User: This site on a DUF2442 domain-containing protein combines a patch of hydrophobic strand residues with a long tail rich in arginine and lysine. How does one helical minibinder suit both?

Target: MEIGLREIKTVYPIGNHHLILEFDEDDYRVVDIRPFLRGPMFEPLMDGAFFKRARVDHESGTVTWPNGADLDPQVLYENSVPLKLRSVERKNIRFRR

Starting binder: SEEMIEKMIEIFDKYDEKLKTGTKEEKIEILRDFAYETLSEFAIEDSDDEDIKDVADQILNNLLEEYKDNEFLLSSSLFIALVKYIASN

Backbone model:
Amino acid sequence: MEIGLREIKTVYPIGNHHLILEFDEDDYRVVDIRPFLRGPMFEPLMDGAFFKRARVDHESGTVTWPNGADLDPQVLYENSVPLKLRSVERKNIRFRR
Amino acid sequence: SEEMIEKMIEIFDKYDEKLKTGTKEEKIEILRDFAYETLSEFAIEDSDDEDIKDVADQILNNLLEEYKDNEFLLSSSLFIALVKYIASN
Repeated sequence: MEIGLREIKTVYPIGNHHLILEFDEDDYRVVDIRPFLRGPMFEPLMDGAFFKRARVDHESGTVTWPNGADLDPQVLYENSVPLKLRSVERKNIRFRR
Repeated sequence: SEEMIEKMIEIFDKYDEKLKTGTKEEKIEILRDFAYETLSEFAIEDSDDEDIKDVADQILNNLLEEYKDNEFLLSSSLFIALVKYIASN
């Protein structure tokens, strides 16, 4: 229960108001944020294009939008579901990164 | 890279629209196509297309074992599995 600093490293806004969040190395989670979209500050997020503008504020470790809306990392973590990943056999395929 | 991730999200959302209807089998094939398109987008241009298809199949099939009855988690896990696979290869 080392809870004090849940910092979000990366956010991937996908689909219908879902965020994939990277908290720690290999700790990926997904959360549906529609239940949190209440009040005038969050109403613009109903628009998918605006929702996609989610960014991590690295000073606060929160997810933020251009209008100043933000979501607390602890709330996001507590309502998220962990994603289990499995190793894949490597092939001789290289990717542009 | 930020550009790579933005493109991957764009591809995901295109296929996510297709997932709104269809049988379970049709949705699995949509996800297979998503995986293939995503890997093909970022593979170095002389890559063997059959190898790309094999990797897409392997990634998807591994996640089907875990999430066969949860479309939400299947598609989300597939997205991240692709991000990590591309980043590590």

Reply: It has to cover nonpolar side chains while finding partners for charges and exposed backbone. All the structures and binding effects discussed here are computed predictions, not measurements.

User: Evaluate the binder swaps I9V+F12N+I44M. Ile9 touches target Pro13, Ile14 and Lys52, Phe12 touches Ile14, and Ile44 lies against target Arg94 and Phe95.

Reply: Predicted affinity is about the same, so the starting design remains the parent, the best so far. Val9 and Asn12 only graze the target, while Met44 keeps a backbone hydrogen bond to Arg94 and also reaches target Arg96. Gains may offset losses.

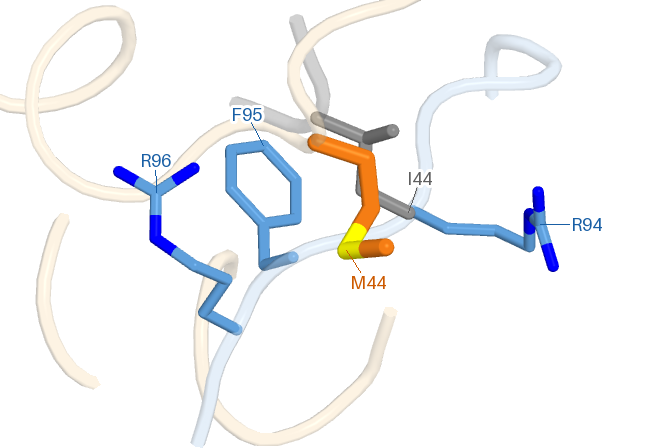
I44M beside target Arg94, Phe95 and Arg96, with the old side chain gray, the new one orange and target residues blue. Only one of the repeated predictions is pictured each time, with dashes for its possible hydrogen bonds; some don't hold up in repeat predictions, and the text doesn't count them.

User: Is I9F a downgrade, given that Ile9 rests on target Pro13, Ile14 and Lys52?

Reply: Yes, a large predicted downgrade. Phe9 touches target Tyr12 and Pro13 but leaves Ile14 and Lys52, and binder Glu6 and Asp13 each lose a polar link. The ring probably disturbs how helix 1 sits.

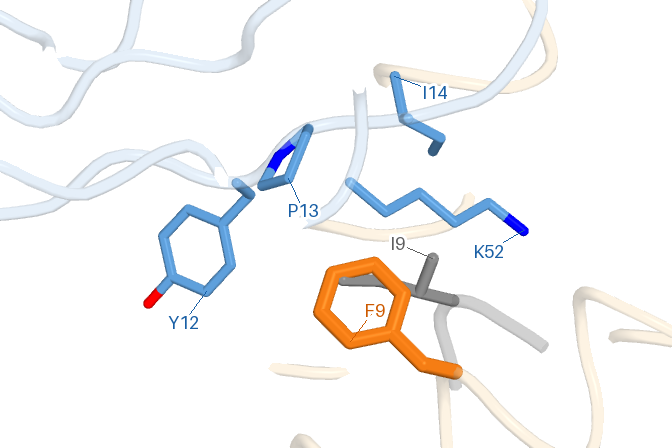
I9F with target Tyr12, Pro13, Ile14 and Lys52.

User: Would you expect Y85F to destabilise the complex? Tyr85, on helix 4, contacts target Val88 and Phe95.

Reply: No, predicted stability stays about the same. Phe85 keeps both contacts, suggesting that the hydroxyl adds little in this parent.

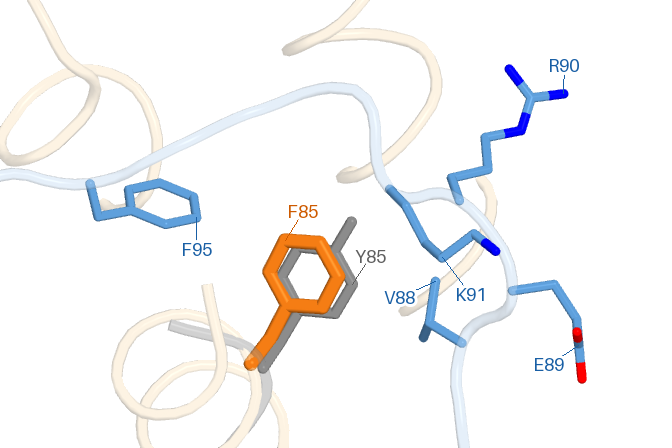
Y85F near target Val88, Arg90 and Phe95.

User: How does F72Q+A87Q+N89H compare with the parent? Phe72 covers target His18 and Val30, Ala87's backbone bonds to target Arg97, and Asn89 hydrogen-bonds to target Arg90 and Phe95.

Reply: It is predicted to bind comparably. Gln72 retains only His18, Gln87 has no lasting contact, and His89 holds only Phe95. New contacts elsewhere, such as binder Ile52 against target Ile93, may compensate.

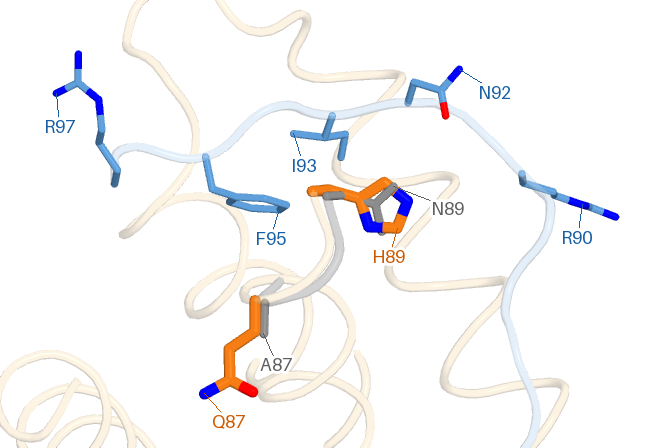
N89H and A87Q near target Arg90, Phe95 and Arg97.

User: What does F12Y do to affinity? Phe12, on helix 1, leans on target Ile14.

Reply: Predicted affinity increases, and this variant becomes the parent. The new tyrosine still leans on Ile14, with no hydrogen bond to the target, so local contacts do not explain the gain. A distant new salt bridge, from binder Asp54 to target Arg90, may contribute.

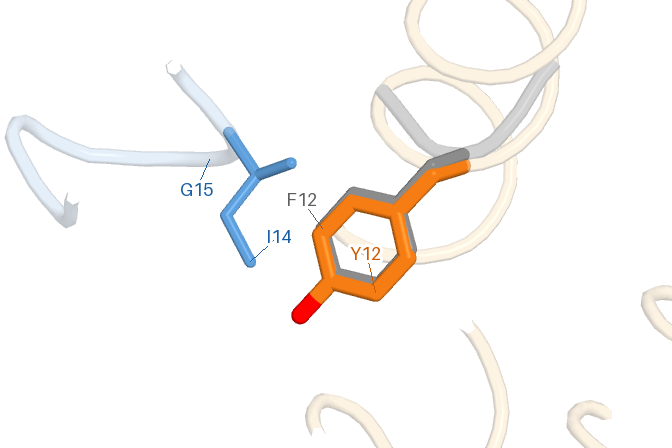
F12Y beside target Ile14 and Gly15.

User: Should F42W+I59L+Y85Q count as a downgrade? Phe42 pairs backbones with target Arg96, Ile59 touches target Val88, and Tyr85 contacts target Val88, Phe95 and the Arg90 backbone.

Reply: No, it is essentially a lateral move in the predictions. Trp42 keeps the pairing and adds packing against Arg96, Leu59 keeps Val88, and Gln85 lies against Arg90 and Phe95. The tail seems to accommodate these side chains together.

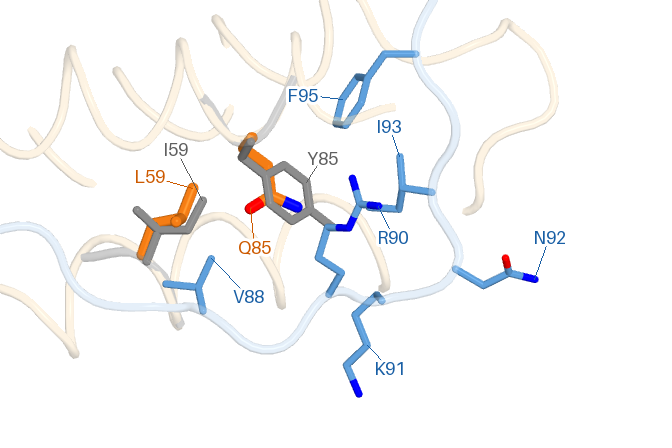
Y85Q and I59L near target Val88, Arg90 and Phe95.

User: Would I9H+L73I+K84Q destabilise the complex? Ile9 sits against target Pro13, Ile14 and Lys52, and Leu73 against target Val81. Binder Lys84 touches target Tyr28 and forms a salt bridge with Asp26.

Reply: Yes, the modelled complex is greatly destabilised. His9 trades its packing for a hydrogen bond to the Pro13 backbone, Ile73 keeps Val81, and Gln84 bonds to Tyr28 but loses Asp26. A poorly fitting ring at position 9 would echo I9F, though the lost charge may also matter.

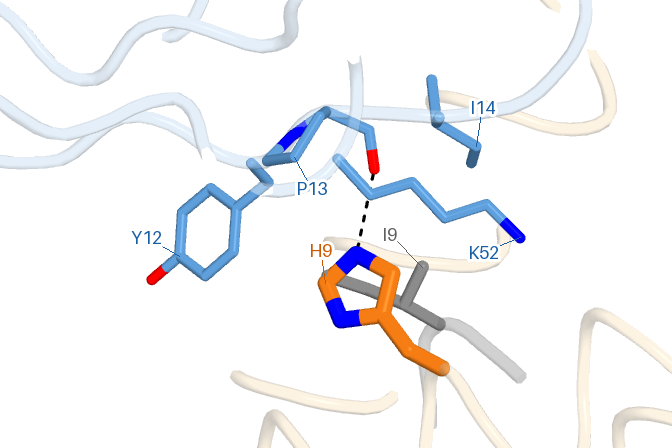
I9H with target Tyr12, Pro13, Ile14 and Lys52.

User: After Y12V, which replaces the binder tyrosine resting on target Ile14, how does binding compare?

Reply: It is predicted to be far worse. Val12 makes no sustained contact, and helix 1 loses its salt bridges to target Arg55. Shortening alone is an incomplete explanation, since asparagine is tolerated here alongside other swaps. Valine's branching near the backbone may suit this helical position poorly.

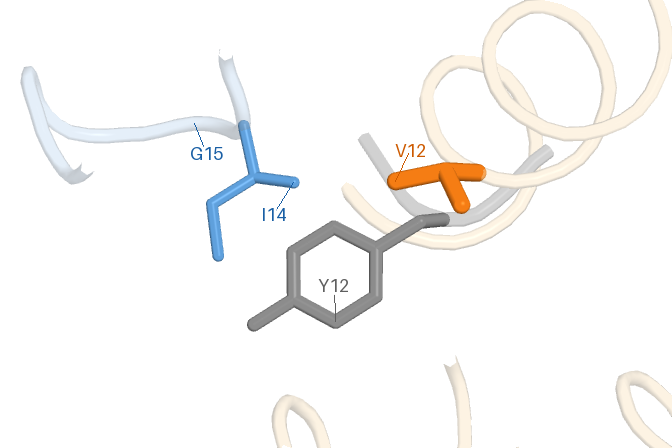
Y12V beside target Ile14 and Gly15.

User: Evaluate I44E. Ile44, in a binder loop, pairs backbones with target Arg94 and lies against it and Phe95.

Reply: There is no discernible effect on computed affinity. Glu44 keeps those contacts but forms no salt bridge, despite the nearby arginines. The backbone bond probably matters more than the side chain.

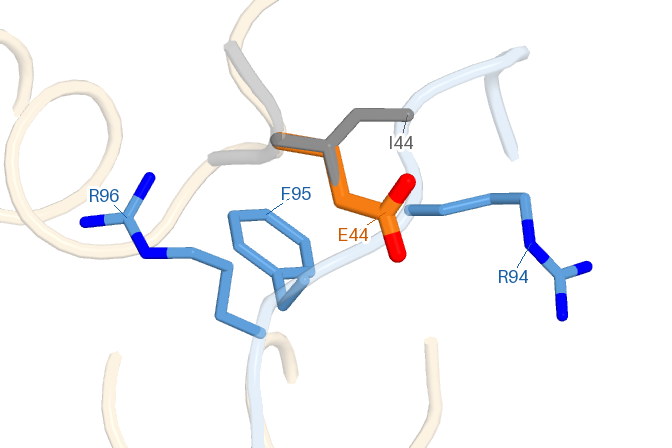
I44E with target Arg94, Phe95 and Arg96.

User: Is D51Q a step down? Asp51, on helix 3, touches target Asn92 and Ile93.

Reply: No, the prediction is a sideways step. Gln51 retains only Ile93. The aspartate has no salt bridge to the target, which may be why its charge is dispensable.

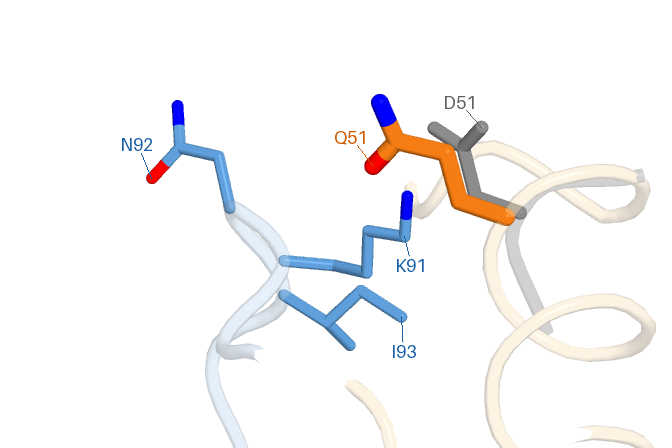
D51Q near target Lys91, Asn92 and Ile93.

User: Do you expect D13Q+Y67H+V83W to destabilise the complex? Asp13 bonds to the target's Gly15 backbone and pairs with Lys52. Tyr67 bonds to the target's Lys84 backbone, and Val83 grazes target Tyr12.

Reply: Yes, severe destabilisation is predicted. Gln13 touches Lys52 but loses both polar links, His67 keeps its bond, and Trp83 packs against and hydrogen-bonds to target Tyr12. The lost links or tryptophan's bulk could be responsible, but this variant cannot separate them.

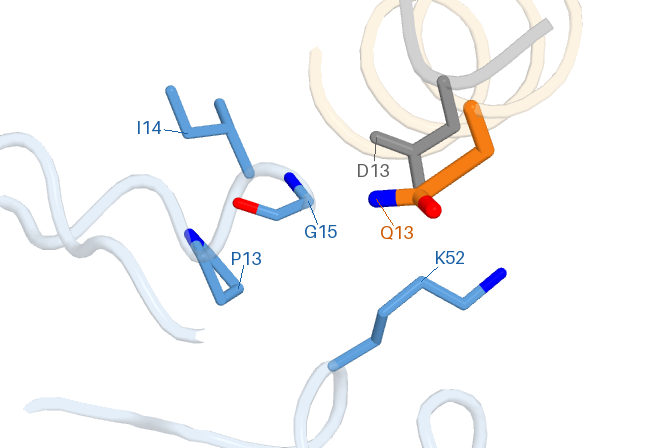
D13Q near target Ile14, Gly15 and Lys52.

User: How does I44V compare, trimming the isoleucine that lies along target Arg94 and Phe95?

Reply: Modelled binding is comparable. Val44 preserves the packing and the backbone bond, as methionine and glutamate do, again suggesting a permissive position.

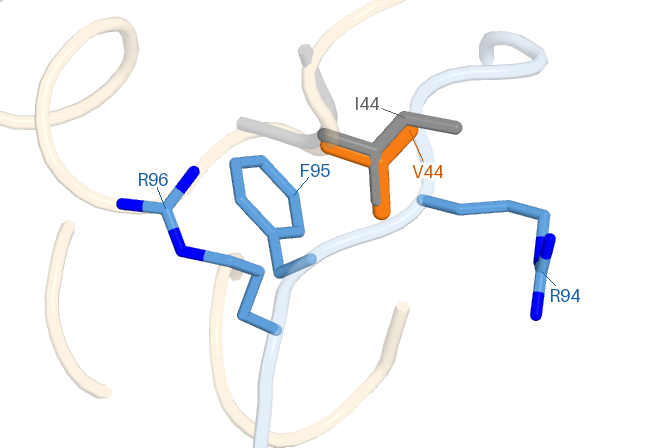
I44V with target Arg94, Phe95 and Arg96.

User: What is the effect of E2R+M4Y+F79I? Glu2 forms a salt bridge with target Arg55, Met4 has no persistent target partner, and Phe79 covers target Tyr12 and Ile20.

Reply: Predicted affinity falls sharply. Arg2 moves to target Thr10 and Tyr12, Tyr4 bonds to the target's Arg96 backbone, and Ile79 touches target Ile14 instead. Reversing a charge near Arg55 and removing a ring from the strand patch could each shift the binder.

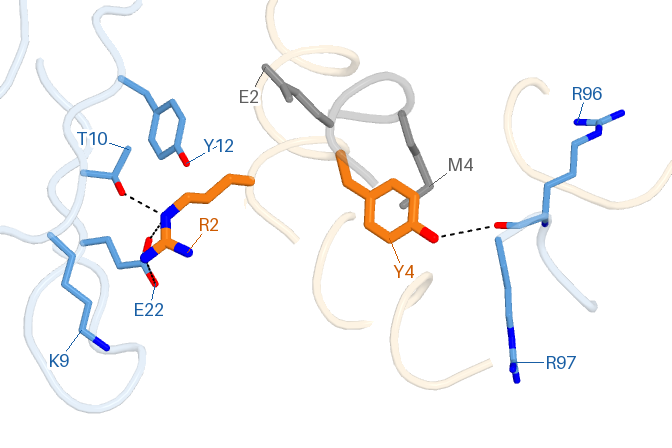
E2R and M4Y near target Thr10, Tyr12 and Arg96, with the old binder laid onto the new pose.

User: Should F72S be considered a downgrade? Phe72, on helix 4, spans target His18 and Val30.

Reply: Yes, a major one by prediction. Ser72 reaches only His18. The tolerated variant containing Gln72 also lacks the Val30 contact, so that loss is unlikely to be the whole cause. Serine may leave too much space unfilled.

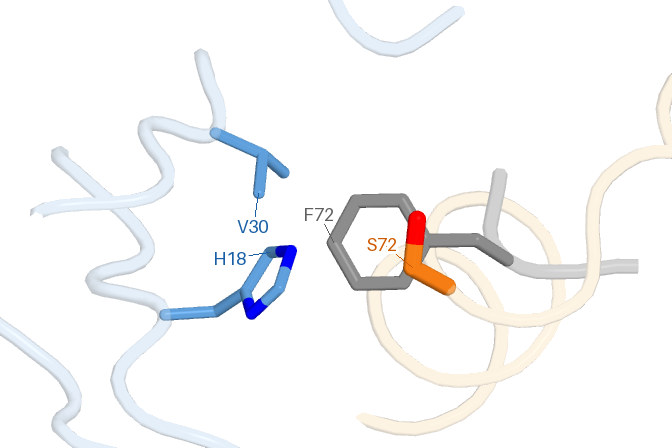
F72S beside target His18 and Val30.

User: Would E41S+A43K+F72A make the complex less stable? The Glu41 and Ala43 backbones bond to target Arg96, Ala43 also touches target Phe95, and Phe72 meets target His18 and Val30.

Reply: Yes, it is predicted to be less stable. Both Arg96 bonds disappear, Lys43 keeps Phe95, and Ala72 keeps only His18. Another small residue at position 72 is a plausible cause, although the other swaps may share the blame.

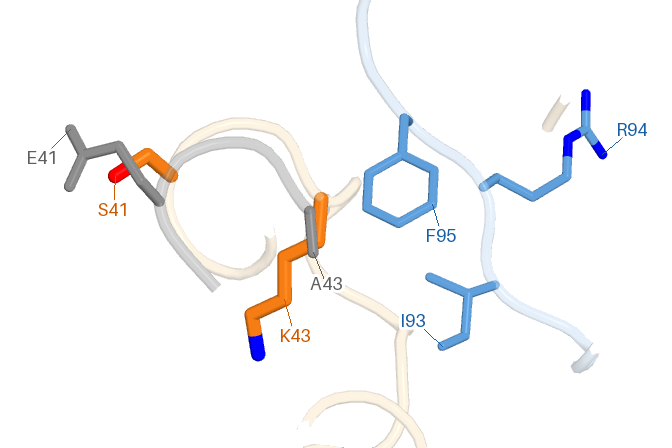
A43K and E41S near target Ile93, Arg94 and Phe95.

User: Following Y12F+A35I+Q58E, how does the binder compare? Its Tyr12 touches target Ile14, Ala35 has no regular target contact, and Gln58, on helix 3, touches target Val88.

Reply: It is predicted to bind better and becomes the parent. Phe12 keeps Ile14, and Ile35 makes no lasting target contact. Glu58 bonds to the backbones of target Glu89 and Arg90 and takes over the Arg90 salt bridge from binder Asp54. These links may outweigh repulsion from Glu89, but no variant isolates Q58E.

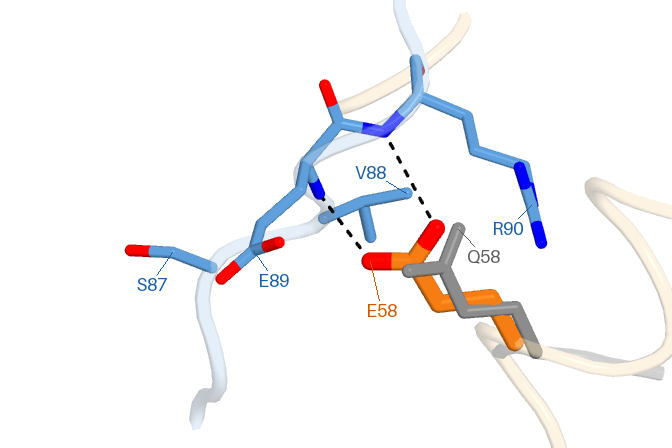
Q58E with target Val88, Glu89 and Arg90.

User: Evaluate E2Y+D13N+F72M. Glu2 pairs with target Arg55, Asp13 with target Gly15 and Lys52, and Phe72 now covers target Ile14, His18 and Val30.

Reply: Predicted affinity is essentially unchanged, so the parent stays. Tyr2 rests against Arg55, Asn13 keeps the Gly15 backbone bond, and Met72 touches His18. The salt bridges at positions 2 and 13 appear dispensable in this combination, and methionine may fill enough of the ring's space.

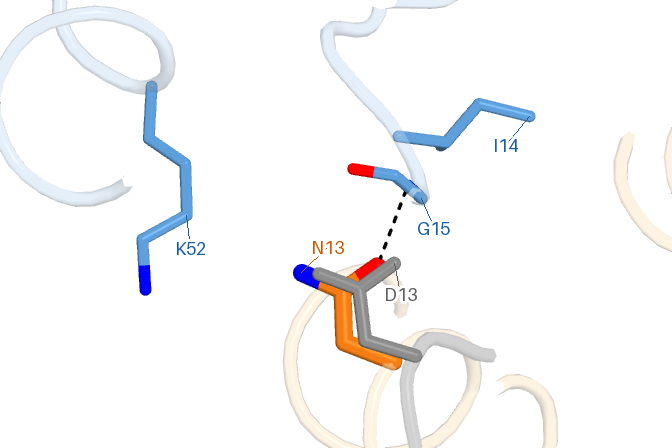
D13N near target Ile14, Gly15 and Lys52.

User: Which design is best overall?

Reply: It is the starting binder with A35I+Q58E, since position 12 returns to phenylalanine. It is predicted to bind better than the start, and its interface is modelled with confidence.

Final binder: SEEMIEKMIEIFDKYDEKLKTGTKEEKIEILRDFIYETLSEFAIEDSDDEDIKDVADEILNNLLEEYKDNEFLLSSSLFIALVKYIASN

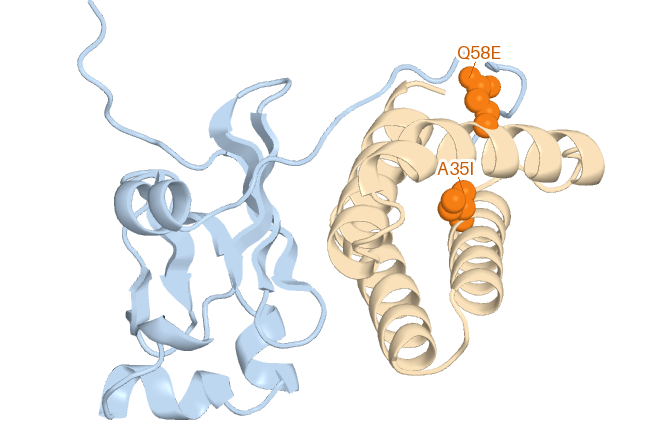
The final complex, with the target pale blue, the binder pale orange and side chains that differ from the start as orange spheres.

User: What does this target want from a binder?

Reply: Over the strand patch, the predictions favor hydrophobic cover, supplied by binder Ile9, Phe12, Phe72, Phe79 and Ile80. Position 9 suits a compact aliphatic side chain, and the leading designs have an aromatic at 12. Position 72 appears to need bulk, with methionine and glutamine tolerated in combinations. At 13, aspartate or asparagine can bond to the target's Gly15 backbone.

Along the tail, they favor backbone pairing through binder positions 42, 44 and 89, with packing around target Val88 and Phe95. An acid on helix 3 reaching target Arg90 accompanies both improvements, although several variants lose that bridge without a predicted cost. Side chains at binder positions 44, 51 and 85 have more latitude.

The predictions argue against rings at 9, valine at 12 and very small residues at 72. Swaps such as E2R, D13Q, F79I, V83W and K84Q also warrant caution, though they appear only in combinations and their individual effects are unknown.